# Shaping a minibinder against nucleoside 2-deoxyribosyltransferase

The target is a nucleoside 2-deoxyribosyltransferase from Calditrichota, or possibly one domain of it. The site is mostly helical, mixing small nonpolar side chains with charged ones, and includes a short stretch of loop.

Target sequence: MLDEAKKMPLAYLAGAMEHAPDRGAAWRAEMAAFLTHELGHRVFNPCVEELNILRPEERAQLSAWKRSDLPRFREAVRKLIHTDLNTLLNEVDYVVCLWDRHVLRGGGTHGELTMAHYHGIPVYLVAGMPIPEISSWILGCTTEVFTDFGELKAYLRERYR

The binder has 77 residues and meets the site mainly through helices 1 and 3.

Starting sequence: SAEEVVRGEKETLELLTVLFAAKNFGTEEELEEAKEKTLKVAKQFGDAAKENGLPDLYEFYKNLVKAIDKIVSEPKN

Here is the predicted structure of the unmutated complex.
């Protein structure tokens, strides 16, 4: 008889990294603490997981390579893209996204939300800027939109009782 | 070394999660311990990032130190 072990939901924490002052580490750490301690969910935090994908020398040199060695930069970044999207599409049960003004300078979060929606993966978006100012395309990708993390946490508590 | 600073990044991020767990679900003593350890590690690796010519990581650690101070001073959510 197989064990009754359940695999708890896996959340993907999407949002600005490159252009956010702390690369979005603080809100992701707070959300990870909530998800793991209160709900028992698993978390894919790209800030942490990407450090398991890149060799230390790659991580240290990445911004320099962006300026001076595009082939090396691309090779390293493709490892991140492939792992993040493969995890998102094959293992993730829902996305939590902080959509603030920092995300507007990048492209990765746009792609992740589009791919998640197209593949039927729920997208729970916290608006870090006025909702009417958020792209129509992005709002179309969302399953639920929240005005702050407190609303999101309350929703998740009820959803996963 | 640059490699050490990068390994420190993961440690610092994991400590940040522990800090939030202590803030929201722990005792006052657990919160103070987590703050002290997280600040010590973030400052240590921030200094190392500066010394190793890693300005993006230096700024990251600087911003984390500021965020850690704010985390402890804010009420529980």
């Amino acid at each position: 008889m197989l064990d009754e072990a359940k695999k708890m939901p896996l959340a993907y924490l999407a949002g600005a990294m490159e252009h956010a002052p702390d690369r979005g580490a603080a809100w992701r750490a707070e959300m990870a603490a909530f998800l793991t301690h209160e709900l028992g969910h698993r978390v894919f935090n790209p800030c942490v997981e990407e450090l398991n994908i890149l060799r230390p020398e790659e991580r240290a040199q990445l911004s320099a390579w962006k300026r001076s060695d595009l082939p090396r930069f691309r090779e390293a970044v493709r490892k991140l893209i492939h792992t993040d999207l493969n995890t998102l599409l094959n293992e993730v049960d829902y996305v939590v996204c902080l959509w603030d003004r920092h995300v507007l300078r990048g492209g990765g979060t746009h792609g992740e939300l589009t791919m998640a929606h197209y593949h039927g993966i729920p997208v729970y978006l916290v608006a870090g800027m006025p909702i009417p100012e958020i792209s129509s395309w992005i709002l179309g990708c969302t399953t639920e939109v929240f005005t702050d993390f407190g609303e999101l946490k309350a929703y998740l508590r009820e959803r996963y009782r | 070394s640059a490699e050490e600073v990068v390994r420190g990044e993961k440690e610092t991020l994991e400590l940040l999660t522990v800090l939030f767990a202590a803030k929201n679900f722990g005792t006052e003593e657990e919160l103070e311990e987590a703050k002290e350890k997280t600040l010590k590690v973030a400052k240590q690796f921030g200094d190392a990032a500066k010394e190793n010519g890693l300005p993006d990581l230096y700024e990251f650690y600087k911003n984390l130190v500021k965020a850690i101070d704010k985390i402890v001073s804010e009420p529980k959510n």

All structures here are modeled, and every binding outcome is a prediction drawn from them, not a measurement. Each mutant is made from, and compared with, the best binder so far, called the reference.

## Binder helices 1 and 2

Phe25Tyr adds a hydroxyl to a helix 1 ring that rests against target Phe34, His37 and Glu38. With the starting design as the baseline, it raises predicted affinity. The tyrosine gives up Phe34, keeps the other neighbors and hydrogen bonds to Glu38, while binder Glu9 loses its salt bridge to target Arg23. Pairing a hydroxyl donor with a carboxylate probably explains the gain, and this mutant becomes the reference.

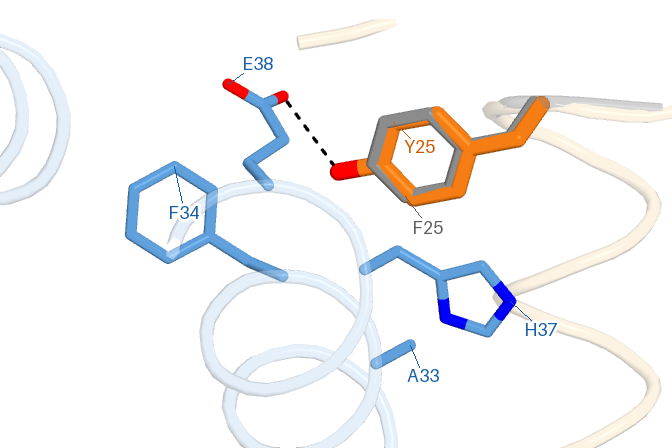
Phe25Tyr beside target Phe34, His37 and Glu38, with the old side chain gray, the new one orange and target residues blue. Dashes in these pictures mark polar contacts in a single prediction; the text follows the consensus of the predictions, so the two can differ.

Lys10Thr and Leu64Phe come together. Binder Lys10 hydrogen bonds to target Asn52, and binder Leu64 grazes target Asp22 and Ala25. The binder bearing both is predicted to stick worse than the reference. Thr10 only brushes target Leu51, Phe64 finds no lasting partner, and the hydrogen bond from binder Asn24 to target Glu30 disappears. Threonine may lack the reach needed here, although the two effects cannot be separated.

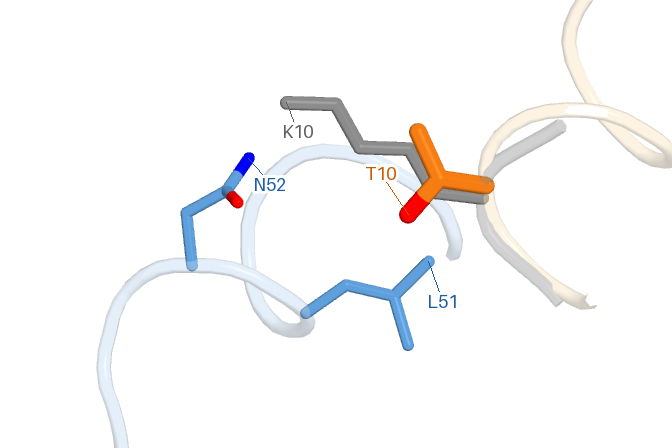
Lys10Thr with target Leu51 and Asn52.

Lys37Glu reverses a charge on helix 2, where the lysine has no consistent contact with the target. If it is applied, binding is expected to stay about flat. The glutamate is also out of contact, which likely explains why its charge matters little. Like other ties, this mutant is not carried forward.

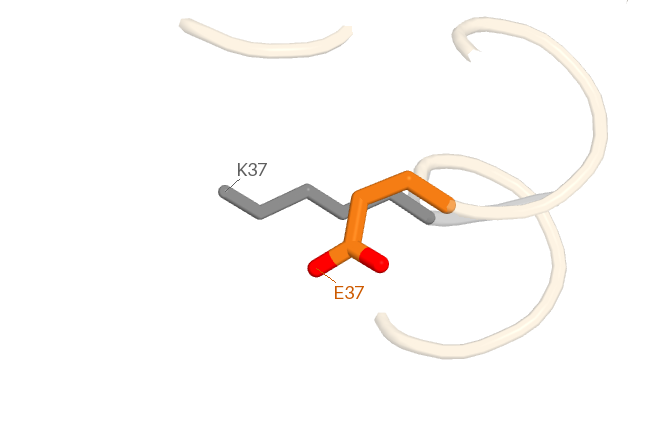
Lys37Glu, with no target residue near enough to be drawn.

## The target's Asp22 loop, Glu30 helix and surroundings

Phe60Met replaces a helix 3 ring lying against target Asp22 and Arg23. Put simply, the modeled binder sticks much as before. Methionine retains only Arg23, suggesting that a flexible nonpolar chain can stand in for the ring.

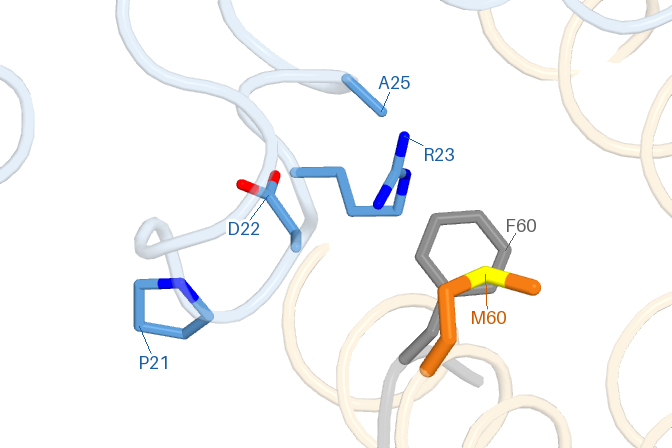
Phe60Met with target Pro21, Asp22, Arg23 and Ala25.

Phe20Ala removes a helix 1 ring that touches target Ala26, Ala29 and Glu30. Against the target, this makes for a better predicted binder, and the new reference. Alanine still meets Ala29 and Glu30, while binder Ile71 takes over target Ala26 and binder Lys23 forms a salt bridge with target Glu30. The bulky ring may have been keeping these neighbors from the target helix.

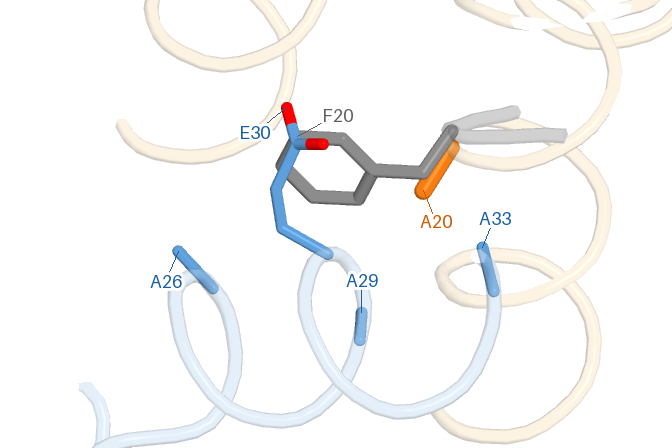
Phe20Ala with target Ala26, Ala29, Glu30 and Ala33.

Leu64Arg is paired with Glu74Ala. The leucine lightly touches target Asp22 and Ala25, and the glutamate sits near the like charge of target Glu30. The modeled interface is plausibly as stable as before. Both new side chains make only marginal contact. Any relief from repulsion may be offset elsewhere: binder Glu9 loses its recently restored bridge to target Arg23 and approaches target Glu50, and binder Leu16 leaves target Ala25 and Ala29.

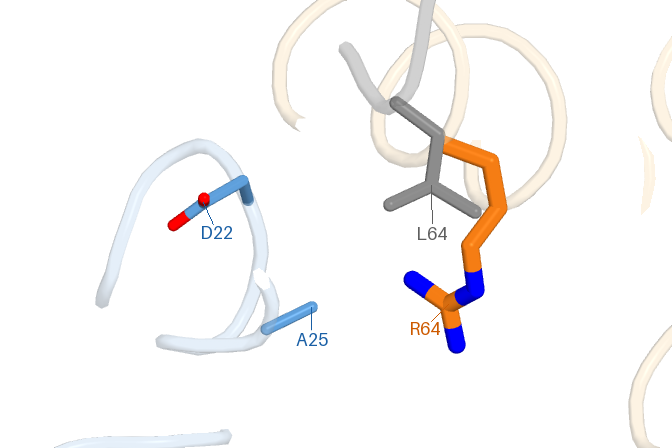
Leu64Arg with target Asp22 and Ala25.

Leu54Val shortens a binder loop residue that just reaches target Ala60. Predicted affinity stays near the baseline set by the reference. Valine falls out of contact, but there was apparently little to lose.

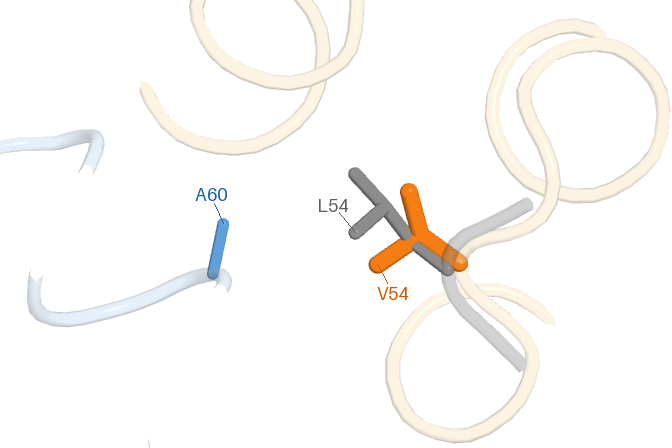
Leu54Val with target Ala60.

Ala20Leu and Asp56Pro replace the alanine against target Ala29 and Glu30, and a helix 3 aspartate that hydrogen bonds to target Ser63. This binder is computed to stick worse than the reference. Leucine keeps the alanine's partners, but proline loses the hydrogen bond. Binder Ile71 also parts from target Glu30, and binder Asn77 loses its hydrogen bond to target Lys153. Renewed bulk at position 20, proline's backbone constraint, or both could be responsible.

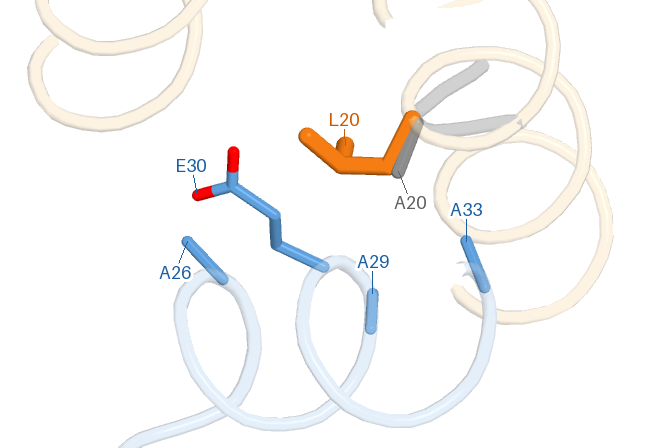
Ala20Leu with target Ala26, Ala29, Glu30 and Ala33.

## The N-terminal half of binder helix 1

Ala2Pro alters a residue in glancing contact with target Ala60. With this substitution, predicted binding stays roughly level. Proline, often tolerated at the start of a helix, settles against target Pro56, Glu57 and Ala60. Losses elsewhere may cancel the benefit, including binder Lys23's salt bridge and binder Asp56's hydrogen bond.

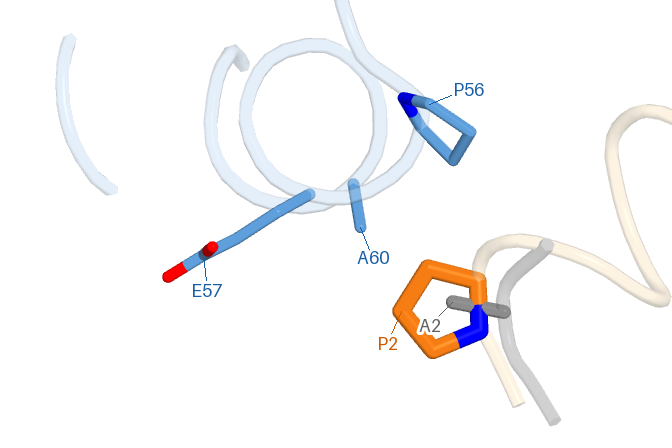
Ala2Pro with target Pro56, Glu57 and Ala60.

Leu13Ala comes with Ala67Ser. The leucine lies against target Cys47 and Val48, while the alanine skims target Asp22 and Ala26. In short, the binder is predicted to hold on about as before. Ala13 scarcely reaches Val48, Ser67 hydrogen bonds to Asp22, and binder Asp56 loses its bond to target Ser63. The new polar contact may compensate, or the losses may simply be small.

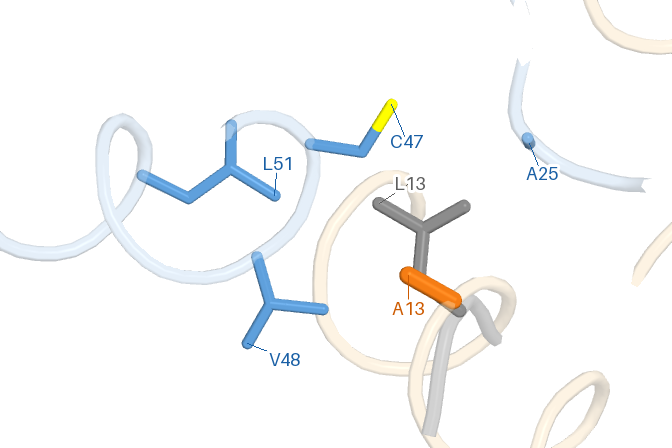
Leu13Ala with target Ala25, Cys47, Val48 and Leu51.

Leu13Ile moves the branch point of the same side chain beside target Cys47 and Val48. This makes for an essentially unchanged binder in the prediction. Isoleucine keeps both partners, as might be expected from its similar size and chemistry.

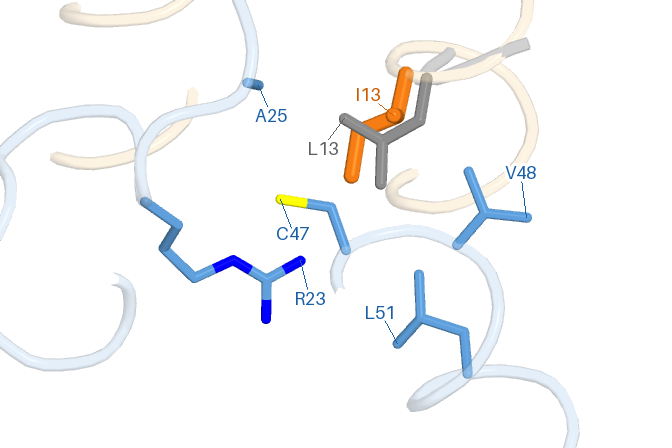
Leu13Ile with target residues including Cys47, Val48 and Leu51.

## Across binder helices 3 and 1

Leu64Ala trims the leucine at the fringe of target Asp22 and Ala25. The computed interface is plausibly about as stable as the reference's. Alanine makes no lasting contact, and binder Leu16 and Phe60 lose some packing against the target. The contacts do not explain why those losses carry no clear cost.

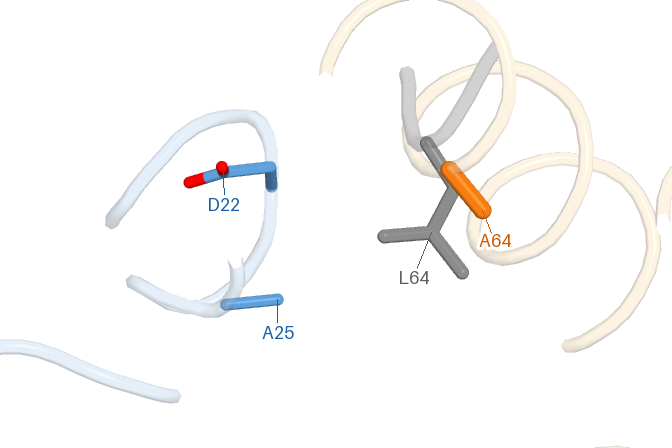
Leu64Ala with target Asp22 and Ala25.

Asp56His replaces the hydrogen-bond partner of target Ser63. Relative to the reference, predicted affinity remains around baseline. Histidine has no regular target contact, so the bond appears dispensable. Its loss alone is therefore unlikely to explain the drop with Ala20Leu and Asp56Pro.

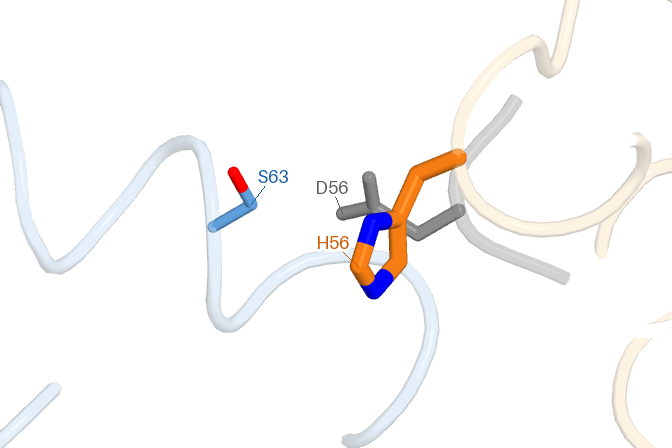
Asp56His with target Ser63.

Val6Ile and Leu13Arg change a valine touching target Pro56 and Arg59, and the leucine on target Cys47 and Val48. The binder bearing them is expected to stick about as well as the reference. Isoleucine adds target Ala60, and arginine keeps the leucine's partners, probably through its nonpolar stem. Position 13 seems tolerant, although a paired substitution could mask a cost.

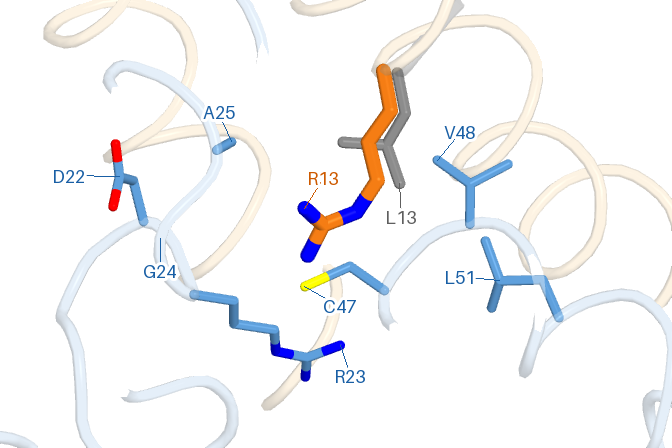
Leu13Arg with target residues including Asp22, Arg23, Cys47 and Val48.

Glu3Ser shortens and neutralizes a side chain resting on target Pro56. If it is applied, computed binding stays about flat. Serine hardly touches the proline, which suggests that this contact contributes little.

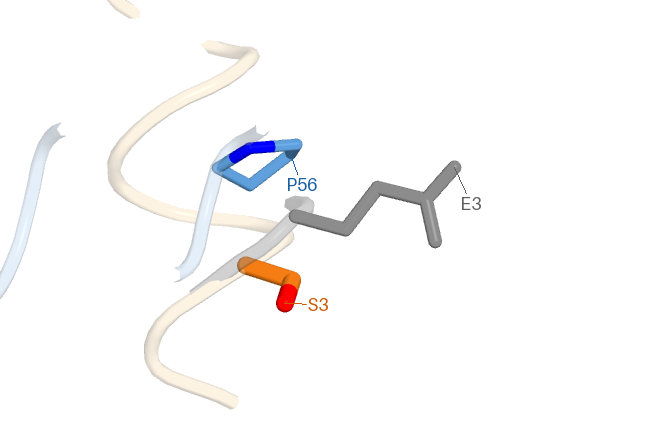
Glu3Ser with target Pro56.

Ala2Val and Phe60Leu replace the alanine that grazes target Ala60 and the ring against target Asp22 and Arg23. Put simply, the pair is predicted to make the binder stick more tightly, and both are kept. Valine reaches target Pro56, and leucine retains the ring's partners. Binder Ala67 now nestles against target Asp22 and Ala26, and binder Thr17 gains target Ala32, although some contacts lapse, including binder Glu9's bridge to target Arg23. Valine may add useful packing, and the smaller leucine may let helix 3 sit closer, but neither is tested alone.

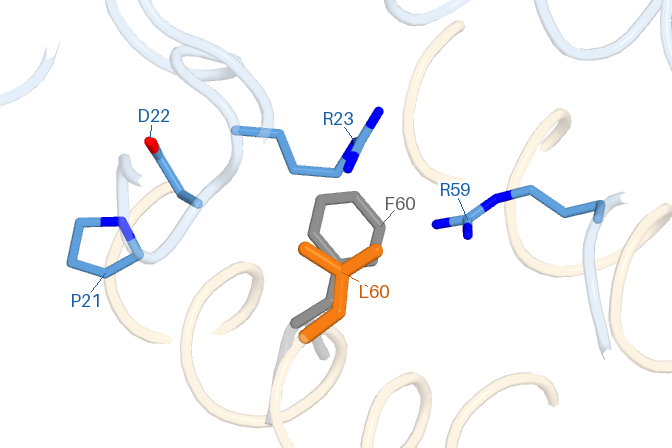
Phe60Leu with target Pro21, Asp22, Arg23 and Arg59.

## The whole interface

The best design in the series carries Ala2Val, Phe20Ala, Phe25Tyr and Phe60Leu. It is predicted to bind far better than the start, and its interface is modeled with confidence.

Final sequence: SVEEVVRGEKETLELLTVLAAAKNYGTEEELEEAKEKTLKVAKQFGDAAKENGLPDLYELYKNLVKAIDKIVSEPKN

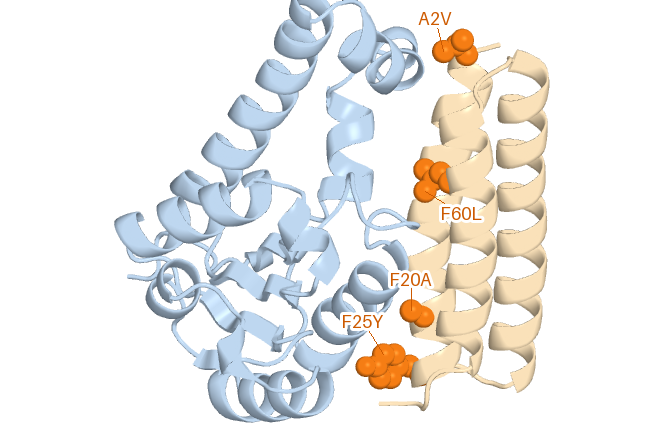
The final complex, with the target pale blue, the binder pale orange and side chains that differ from the start as orange spheres.

The predictions favor a binder whose helix 1 carries most of the interface. The clearest preferences are tyrosine at position 25, able to hydrogen bond to target Glu38, and a small residue at position 20, facing target Ala29 and Glu30. Nearby, binder Lys23 and Asn24 give that glutamate polar partners. Further along the helix, binder Glu9 pairs with target Arg59, binder Lys10 reaches target Asn52, and binder Val6 covers target Pro56.

Moderately sized aliphatic residues are favored at binder positions 2 and 60, at least together, facing target Pro56 and the target's Asp22 loop respectively. Binder Asn63, Ala67 and Ile71 extend the helix 3 contact, while binder positions 3, 13, 37, 54, 56 and 64 each accept some change with little predicted effect.

The predictions argue against bulk at position 20, and against the combinations Lys10Thr with Leu64Phe and Ala20Leu with Asp56Pro. Overall, they favor compact side chains against the target's alanine-rich helix, flanked by polar groups long enough to reach their partners.